# Reading a minibinder interface, side chain by side chain

The starting design was a 63-residue minibinder that laid two helices against 2-amino-4-hydroxy-6-hydroxymethyldihydropteridine pyrophosphokinase from Burkholderiales.

Target sequence: MSAAGAAAYIGIGANLGDARGNVQRAMLRLDKLKDTKLTGQSSLFRTAPVDADGDDYINAVARIETRLPPDQLLQELQALELEFGRERPYLNAPRTLDLDILLYGQQTILTDVLNVPHPRLTQRAFALIPLLQIDPFIAIPGMGAAHEFIPGIAAQAIQKL

Starting binder sequence: DDIVEIVFDIMEEKLFKMFREALEEYKKTGDPETLQKFFAKAILFLDFFDKVKKFLEEKEKKK

Predicted starting complex, target first:
Amino acid sequence: MSAAGAAAYIGIGANLGDARGNVQRAMLRLDKLKDTKLTGQSSLFRTAPVDADGDDYINAVARIETRLPPDQLLQELQALELEFGRERPYLNAPRTLDLDILLYGQQTILTDVLNVPHPRLTQRAFALIPLLQIDPFIAIPGMGAAHEFIPGIAAQAIQKL
Amino acid sequence: DDIVEIVFDIMEEKLFKMFREALEEYKKTGDPETLQKFFAKAILFLDFFDKVKKFLEEKEKKK
């Protein structure tokens, strides 16, 4: 366990109720996690829902410095999701909050419950664009510079708020 | 289209800020290391910009 913090990048998404407010509140709550400090924030972005009937998603990325190991960080993020998303009124209801670990230091983590770098990071404009806004030269372990993946997502619709 | 403009805007802003910070460090210390590291990364990114610009121009031709 490292005494020094590790930089991690957290994807934040919401599409239920006050989605912008929920993303903003979640961003600030990351600063209050155990042994964790918020060190960077992206703008908010709007994207169309995956399902035709859903509301637009609001997405952002946070950079944090944390002394939590990846599995504990995941547990803290899952607890935060539950705090925001009390009950689901019906099956497949829109989610109040999604939190994903996109990157954790320079580590590659492949377990049954956690894959880092997030396997679809380079394929999703709503994750890649906010990540680049925070760190334009960031490299993704095993994949090279993140900006090199922009041509592959150029057709995705996204709006900076 | 919107993605490419968004990327240009955010990267241009960040690149300029990084350049000014590296230049200030060089002026204080006389050590060009930070400035050299910045330019090495910027050159690679400029090659990427050229590819993005050509991609955007080809999409405009299809309209």

Along binder helix 1, I3, I6, V7 and I10 covered a largely nonpolar target surface that included I129, I150, A154 and I158. Farther along, the helix met the target loop carrying P136 and F137. From helix 2, binder K41 and F45 also reached F137, while F48 rested on target H147, E148, I150 and P151. All structures and binding changes described here were computed, with none measured in the lab.

## The two helical faces

The first candidate, F48L in binder helix 2, was predicted to be helpful. The leucine kept target H147 but traded E148, I150 and P151 for F137. Other contacts rearranged too: binder L44 met F137 as L15, M18 and K41 left it, and binder K51 formed a salt bridge with E148. A smaller side chain may have let the helix settle differently. This became the current lead.

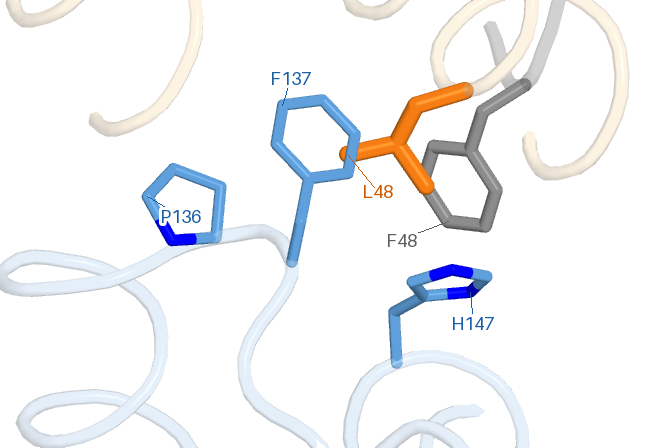
F48L near target P136, F137 and H147, with the old binder laid onto the new pose, the old side chain gray, the new one orange and target residues blue. Each close-up shows one of several predicted models, with close polar atoms joined by dashes; the text follows the consensus of the predictions, so the two can differ.

In helix 1, I10L was predicted to be harmless, with no real gain. The isoleucine had touched target Q133, and leucine added target F45 and K160. Its wider reach brought no advantage, so the lead stayed.

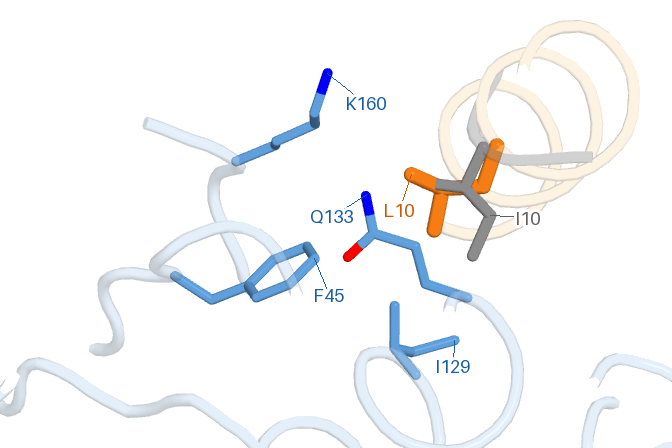
I10L beside target F45, I129, Q133 and K160.

F55L, farther along helix 2, came out as helpful in the prediction. Leucine held on to target P151 and let go of A154. Binder V52 gained target H147 and I150, although the K51 salt bridge and contacts from binder M11 disappeared. Removing the ring perhaps let the neighboring turn approach the target. The current lead now carried F48L and F55L.

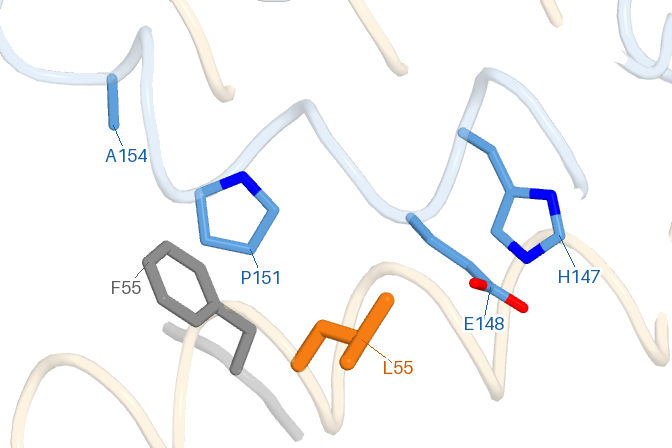
F55L with target H147, E148, P151 and A154.

Combining I3K in helix 1 with L55I was predicted to be very harmful. Binder I3 had nestled among target I129, I153, A154 and I158, and L55 against P151, but this candidate could not be placed reliably. A charge in such greasy surroundings is a plausible cause, though the pairing left the blame unassigned.

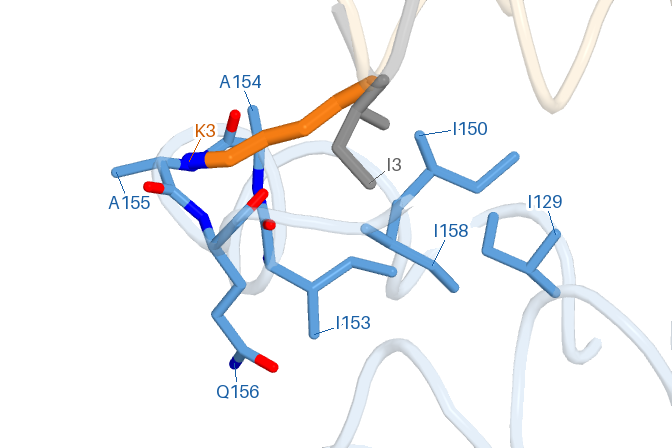
I3K, laid onto the earlier design's pose, among target I129, I150, I153, A154, A155, Q156 and I158.

Tried on the updated lead, I10L was predicted to be neutral. Leucine retained target Q133 and K160 but lost I129. Elsewhere, binder D1 gained target Q159 and binder I3 lost target I153. These exchanges seemed to balance, and the substitution was not kept.

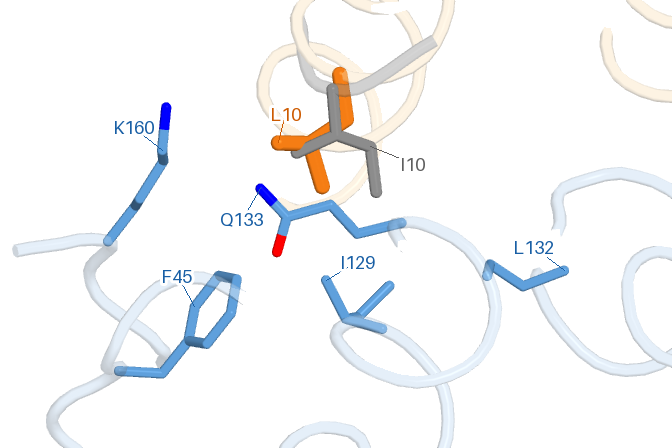
I10L among target F45, I129, L132, Q133 and K160.

The next candidate joined I10L to L44K in helix 2, a harmless pairing by prediction that left the lead unchanged. Position 10 again lost target I129, while lysine lay against target F137 as leucine had. Lysine has a long hydrocarbon stem, which may have covered the ring while leaving its charge in water.

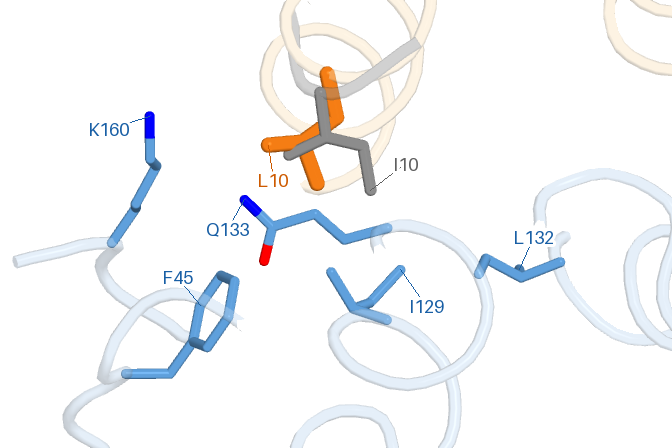
I10L, from the pairing with L44K, near target F45, I129, L132, Q133 and K160.

## The binder's N-terminus and the interface edges

D1V and I6W, at the binder's tip and in helix 1, were together predicted to be severely harmful. D1 had only grazed target I158, while I6 had rested against it. Afterward, no dependable binding arrangement emerged. Tryptophan may have been too bulky, but neither substitution was tested alone.

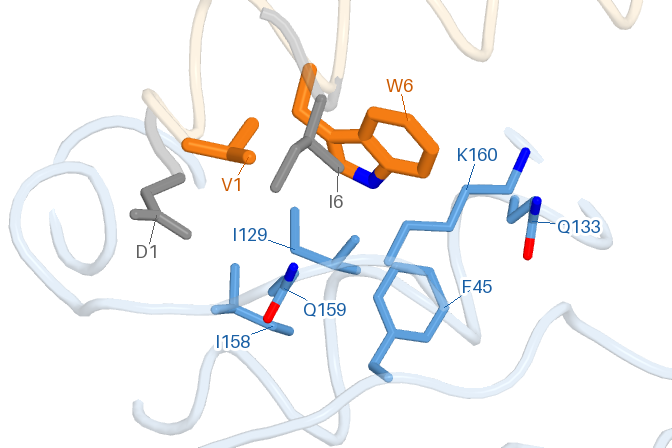
I6W and D1V with target F45, I129, Q133, I158, Q159 and K160.

L55I by itself was predicted to be harmful. Isoleucine still touched target P151, but binder V52 lost target H147. Isoleucine branches closer to the backbone than leucine, so shape probably mattered here. The milder setback also suggested that I3K had contributed to the earlier collapse.

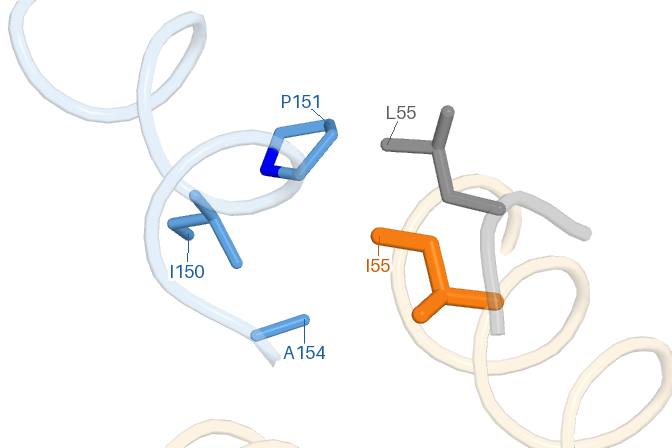
L55I near target I150, P151 and A154, with the old binder laid onto the new pose.

For E13S in helix 1 with L44N, the predicted effect was very harmful. Serine gave up the glutamate's salt bridge to target K160, while asparagine stayed on target F137 but offered it a polar amide. Either could have been costly, and a restored bridge between binder K51 and target E148 did not compensate.

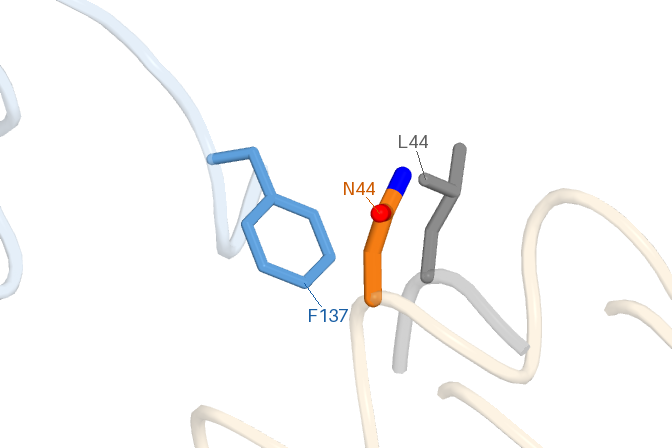
L44N beside target F137.

The single substitution L44V was also predicted to be strongly harmful. Valine kept target F137 and added H147, yet the binder shifted, separating its I3 from target I153 and its E13 from target K160. A short side chain branched near the backbone, which also favors helices less, may have disturbed the seating of the whole binder.

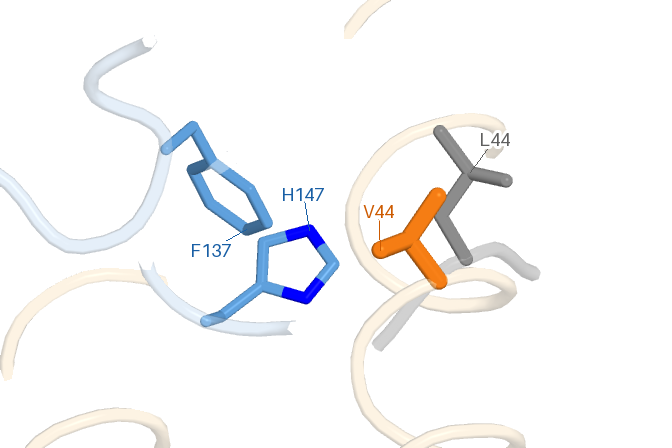
L44V with target F137 and H147, the old binder laid onto the new pose.

E13L proved very harmful in the prediction. The salt bridge to target K160 vanished, leucine found no lasting partner, and no other contacts changed. This was the clearest sign that the charge pair mattered, and its loss could also account for the result with E13S and L44N.

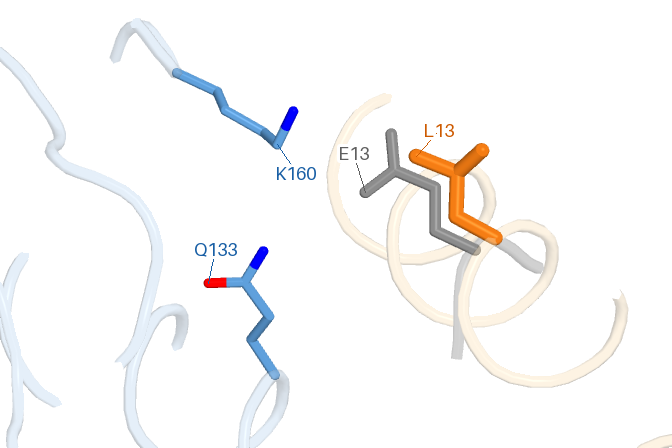
E13L near target Q133 and K160.

D1Q at the tip, with I6L and M18D in helix 1, was predicted to be helpful. Where D1 had brushed target I158, glutamine met Q159 and hydrogen-bonded to the backbone of K160. Position 6 moved from target I158 to F45, I129 and K160. Position 18 had no stable target contact before or after, and binder K14 lost a hydrogen bond to the backbone of target I134. A better-seated N-terminal end seems likely, though no substitution could be credited alone. All three entered the current lead.

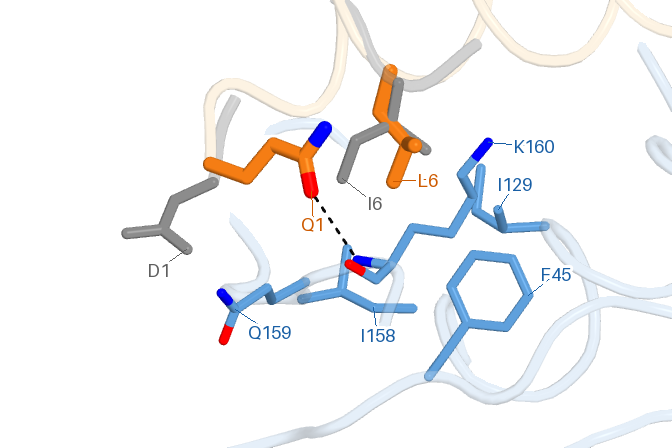
I6L and D1Q among target F45, I129, I158, Q159 and K160.

## Around the target's P136 and F137 loop

Pairing I10L with binder F45Y in helix 2 was predicted to be helpful. Position 10 kept target Q133 and exchanged I129 and L132 for target F45 and K160, while binder L6 released target F45. The tyrosine, which adds a hydroxyl to the ring, stayed on target F137 but left P136. The earlier neutrality of I10L hinted at a role for tyrosine, but neighboring position 6 had since changed, so the credit remained uncertain. Both substitutions were carried forward.

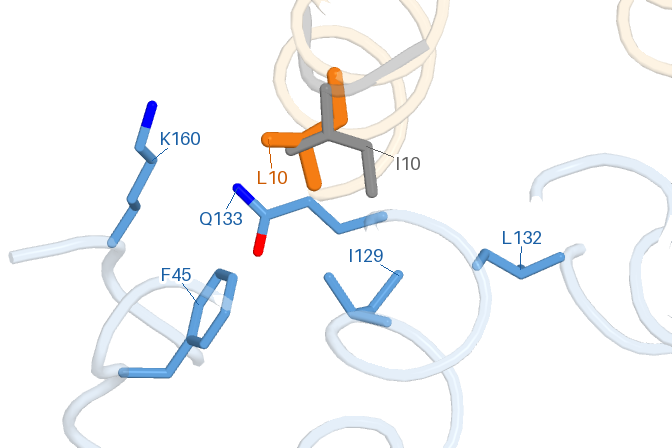
I10L, from the pairing with F45Y, beside target F45, I129, L132, Q133 and K160.

A candidate bearing V7L in helix 1 and L44R was predicted to be harmful. The larger residue at position 7 reached beyond target I150 to I129 and L132, and arginine preserved the contact with target F137. However, binder V52 lost I150 and binder I3 lost target Q156, possibly through crowding.

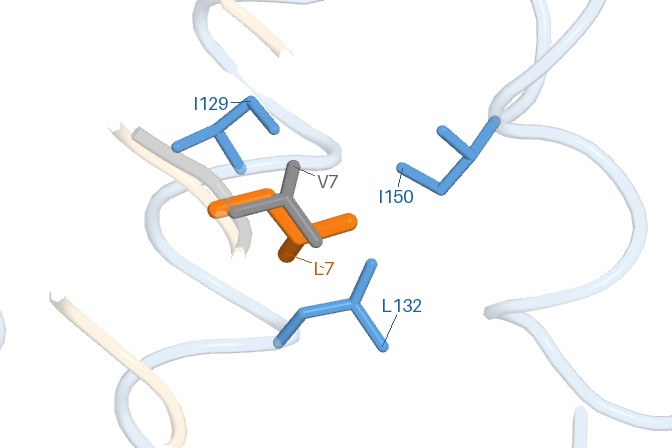
V7L with target I129, L132 and I150.

On its own, L44R was predicted to be harmless, and the lead was retained. Arginine leaned on target F137, presumably using its long stem as lysine could, while binder K41 lost that contact. This pointed to V7L as the likely liability in the preceding pair.

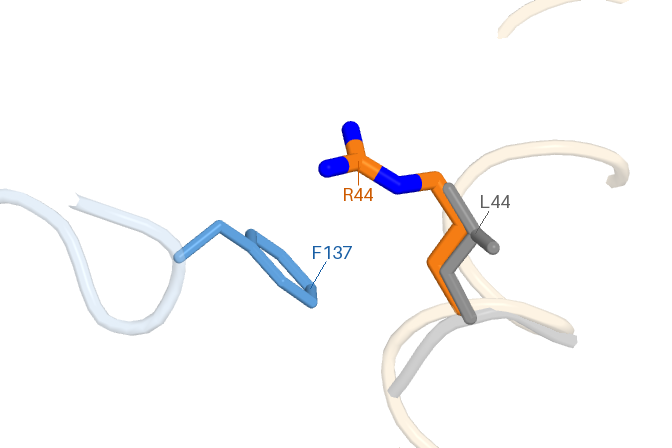
L44R beside target F137.

The prediction for K14M, in helix 1, was harmful. Methionine kept lysine's contact with target P136 and added Q133, while binder L10 lost target F45. That loss or the missing charge may have mattered, but the contacts gave no clear explanation.

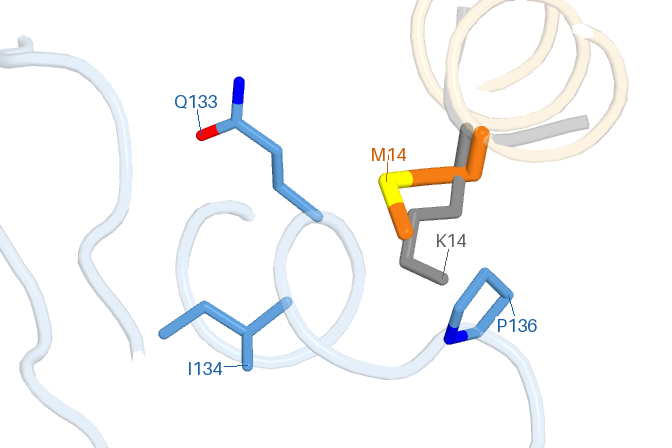
K14M near target Q133, I134 and P136.

L6I, Y45F and K61R together were predicted to be harmful. Isoleucine only skimmed target I129 and K160, where leucine had sat firmly, and binder L10 lost target F45. The restored phenylalanine touched target P136 as well as F137. Position 61, late in helix 2, had no steady partner in either form. The result fitted a preference for L6, Y45 or both, without separating them.

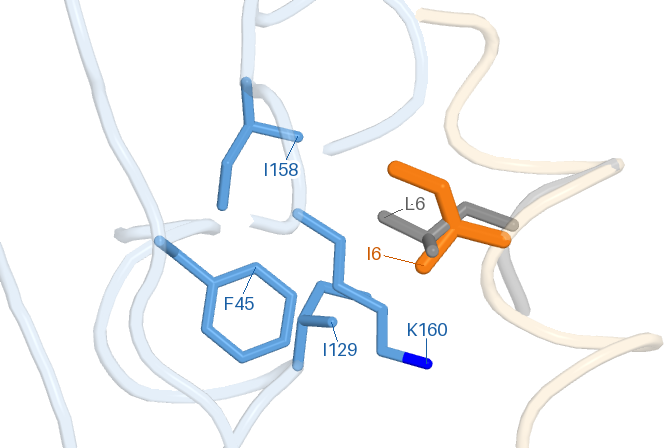
L6I among target F45, I129, I158 and K160.

## Helix 2 over target P151

L55F, restoring the original ring, was predicted to be harmful. Phenylalanine kept target P151 but lost E148. Binder V52 also came away from target H147 and I150, and binder L56 from P151. This mirrored F55L and supported the idea that a bulky ring held its neighbors off the surface.

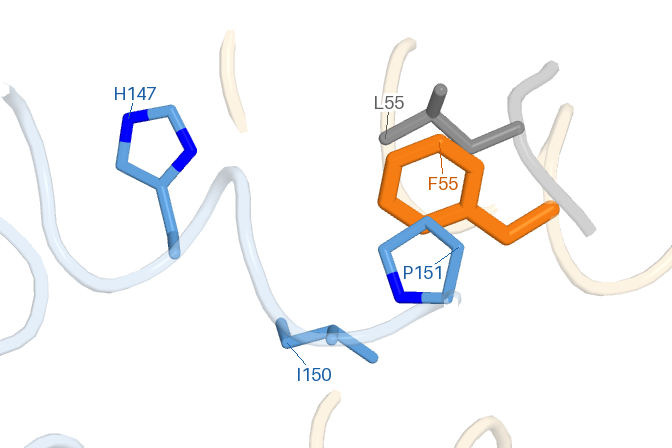
L55F near target H147, I150 and P151, with the old binder laid onto the new pose.

## The interface as a whole

The best design carried D1Q, I6L, I10L, M18D, F45Y, F48L and F55L. It was predicted to be far better than the starting design, and its interface was modelled with confidence.

Final binder sequence: QDIVELVFDLMEEKLFKDFREALEEYKKTGDPETLQKFFAKAILYLDLFDKVKKLLEEKEKKK

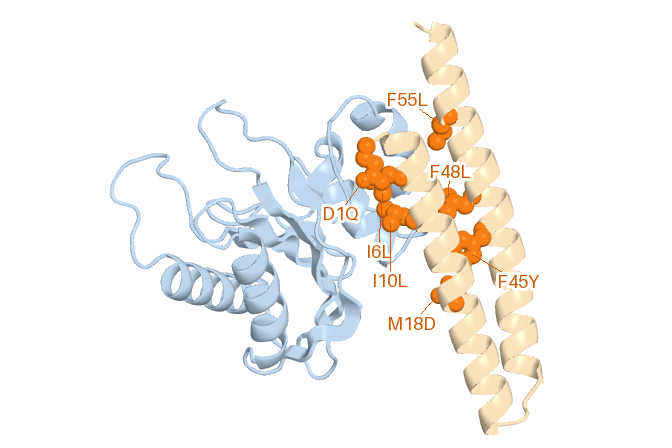
The whole final complex, with the target pale blue, the binder pale orange and side chains that differ from the start as orange spheres.

On helix 1, the predictions favor a nonpolar ridge of I3, L6, V7 and L10 across target F45, I129, I150, I153 and I158, although leucine and isoleucine were interchangeable at position 10 when compared alone. They also favor polar partners around that ridge: E13 for the charge of target K160, Q1 for its backbone, and lysine over methionine at position 14.

On helix 2, they favor leucine over phenylalanine at positions 48 and 55, with V52 against target H147 and I150, and Y45 against target F137. Position 44 accepted leucine, lysine or arginine. The support for Q1, L6 and Y45 came only from combined substitutions.

The predictions argue against removing the glutamate at position 13, placing valine at 44 or isoleucine at 55 and, less certainly, adding charge at 3 or bulk at 6 and 7. Overall, they favor side chains that fit while leaving their neighbors seated, since reaching more of the target was often no advantage.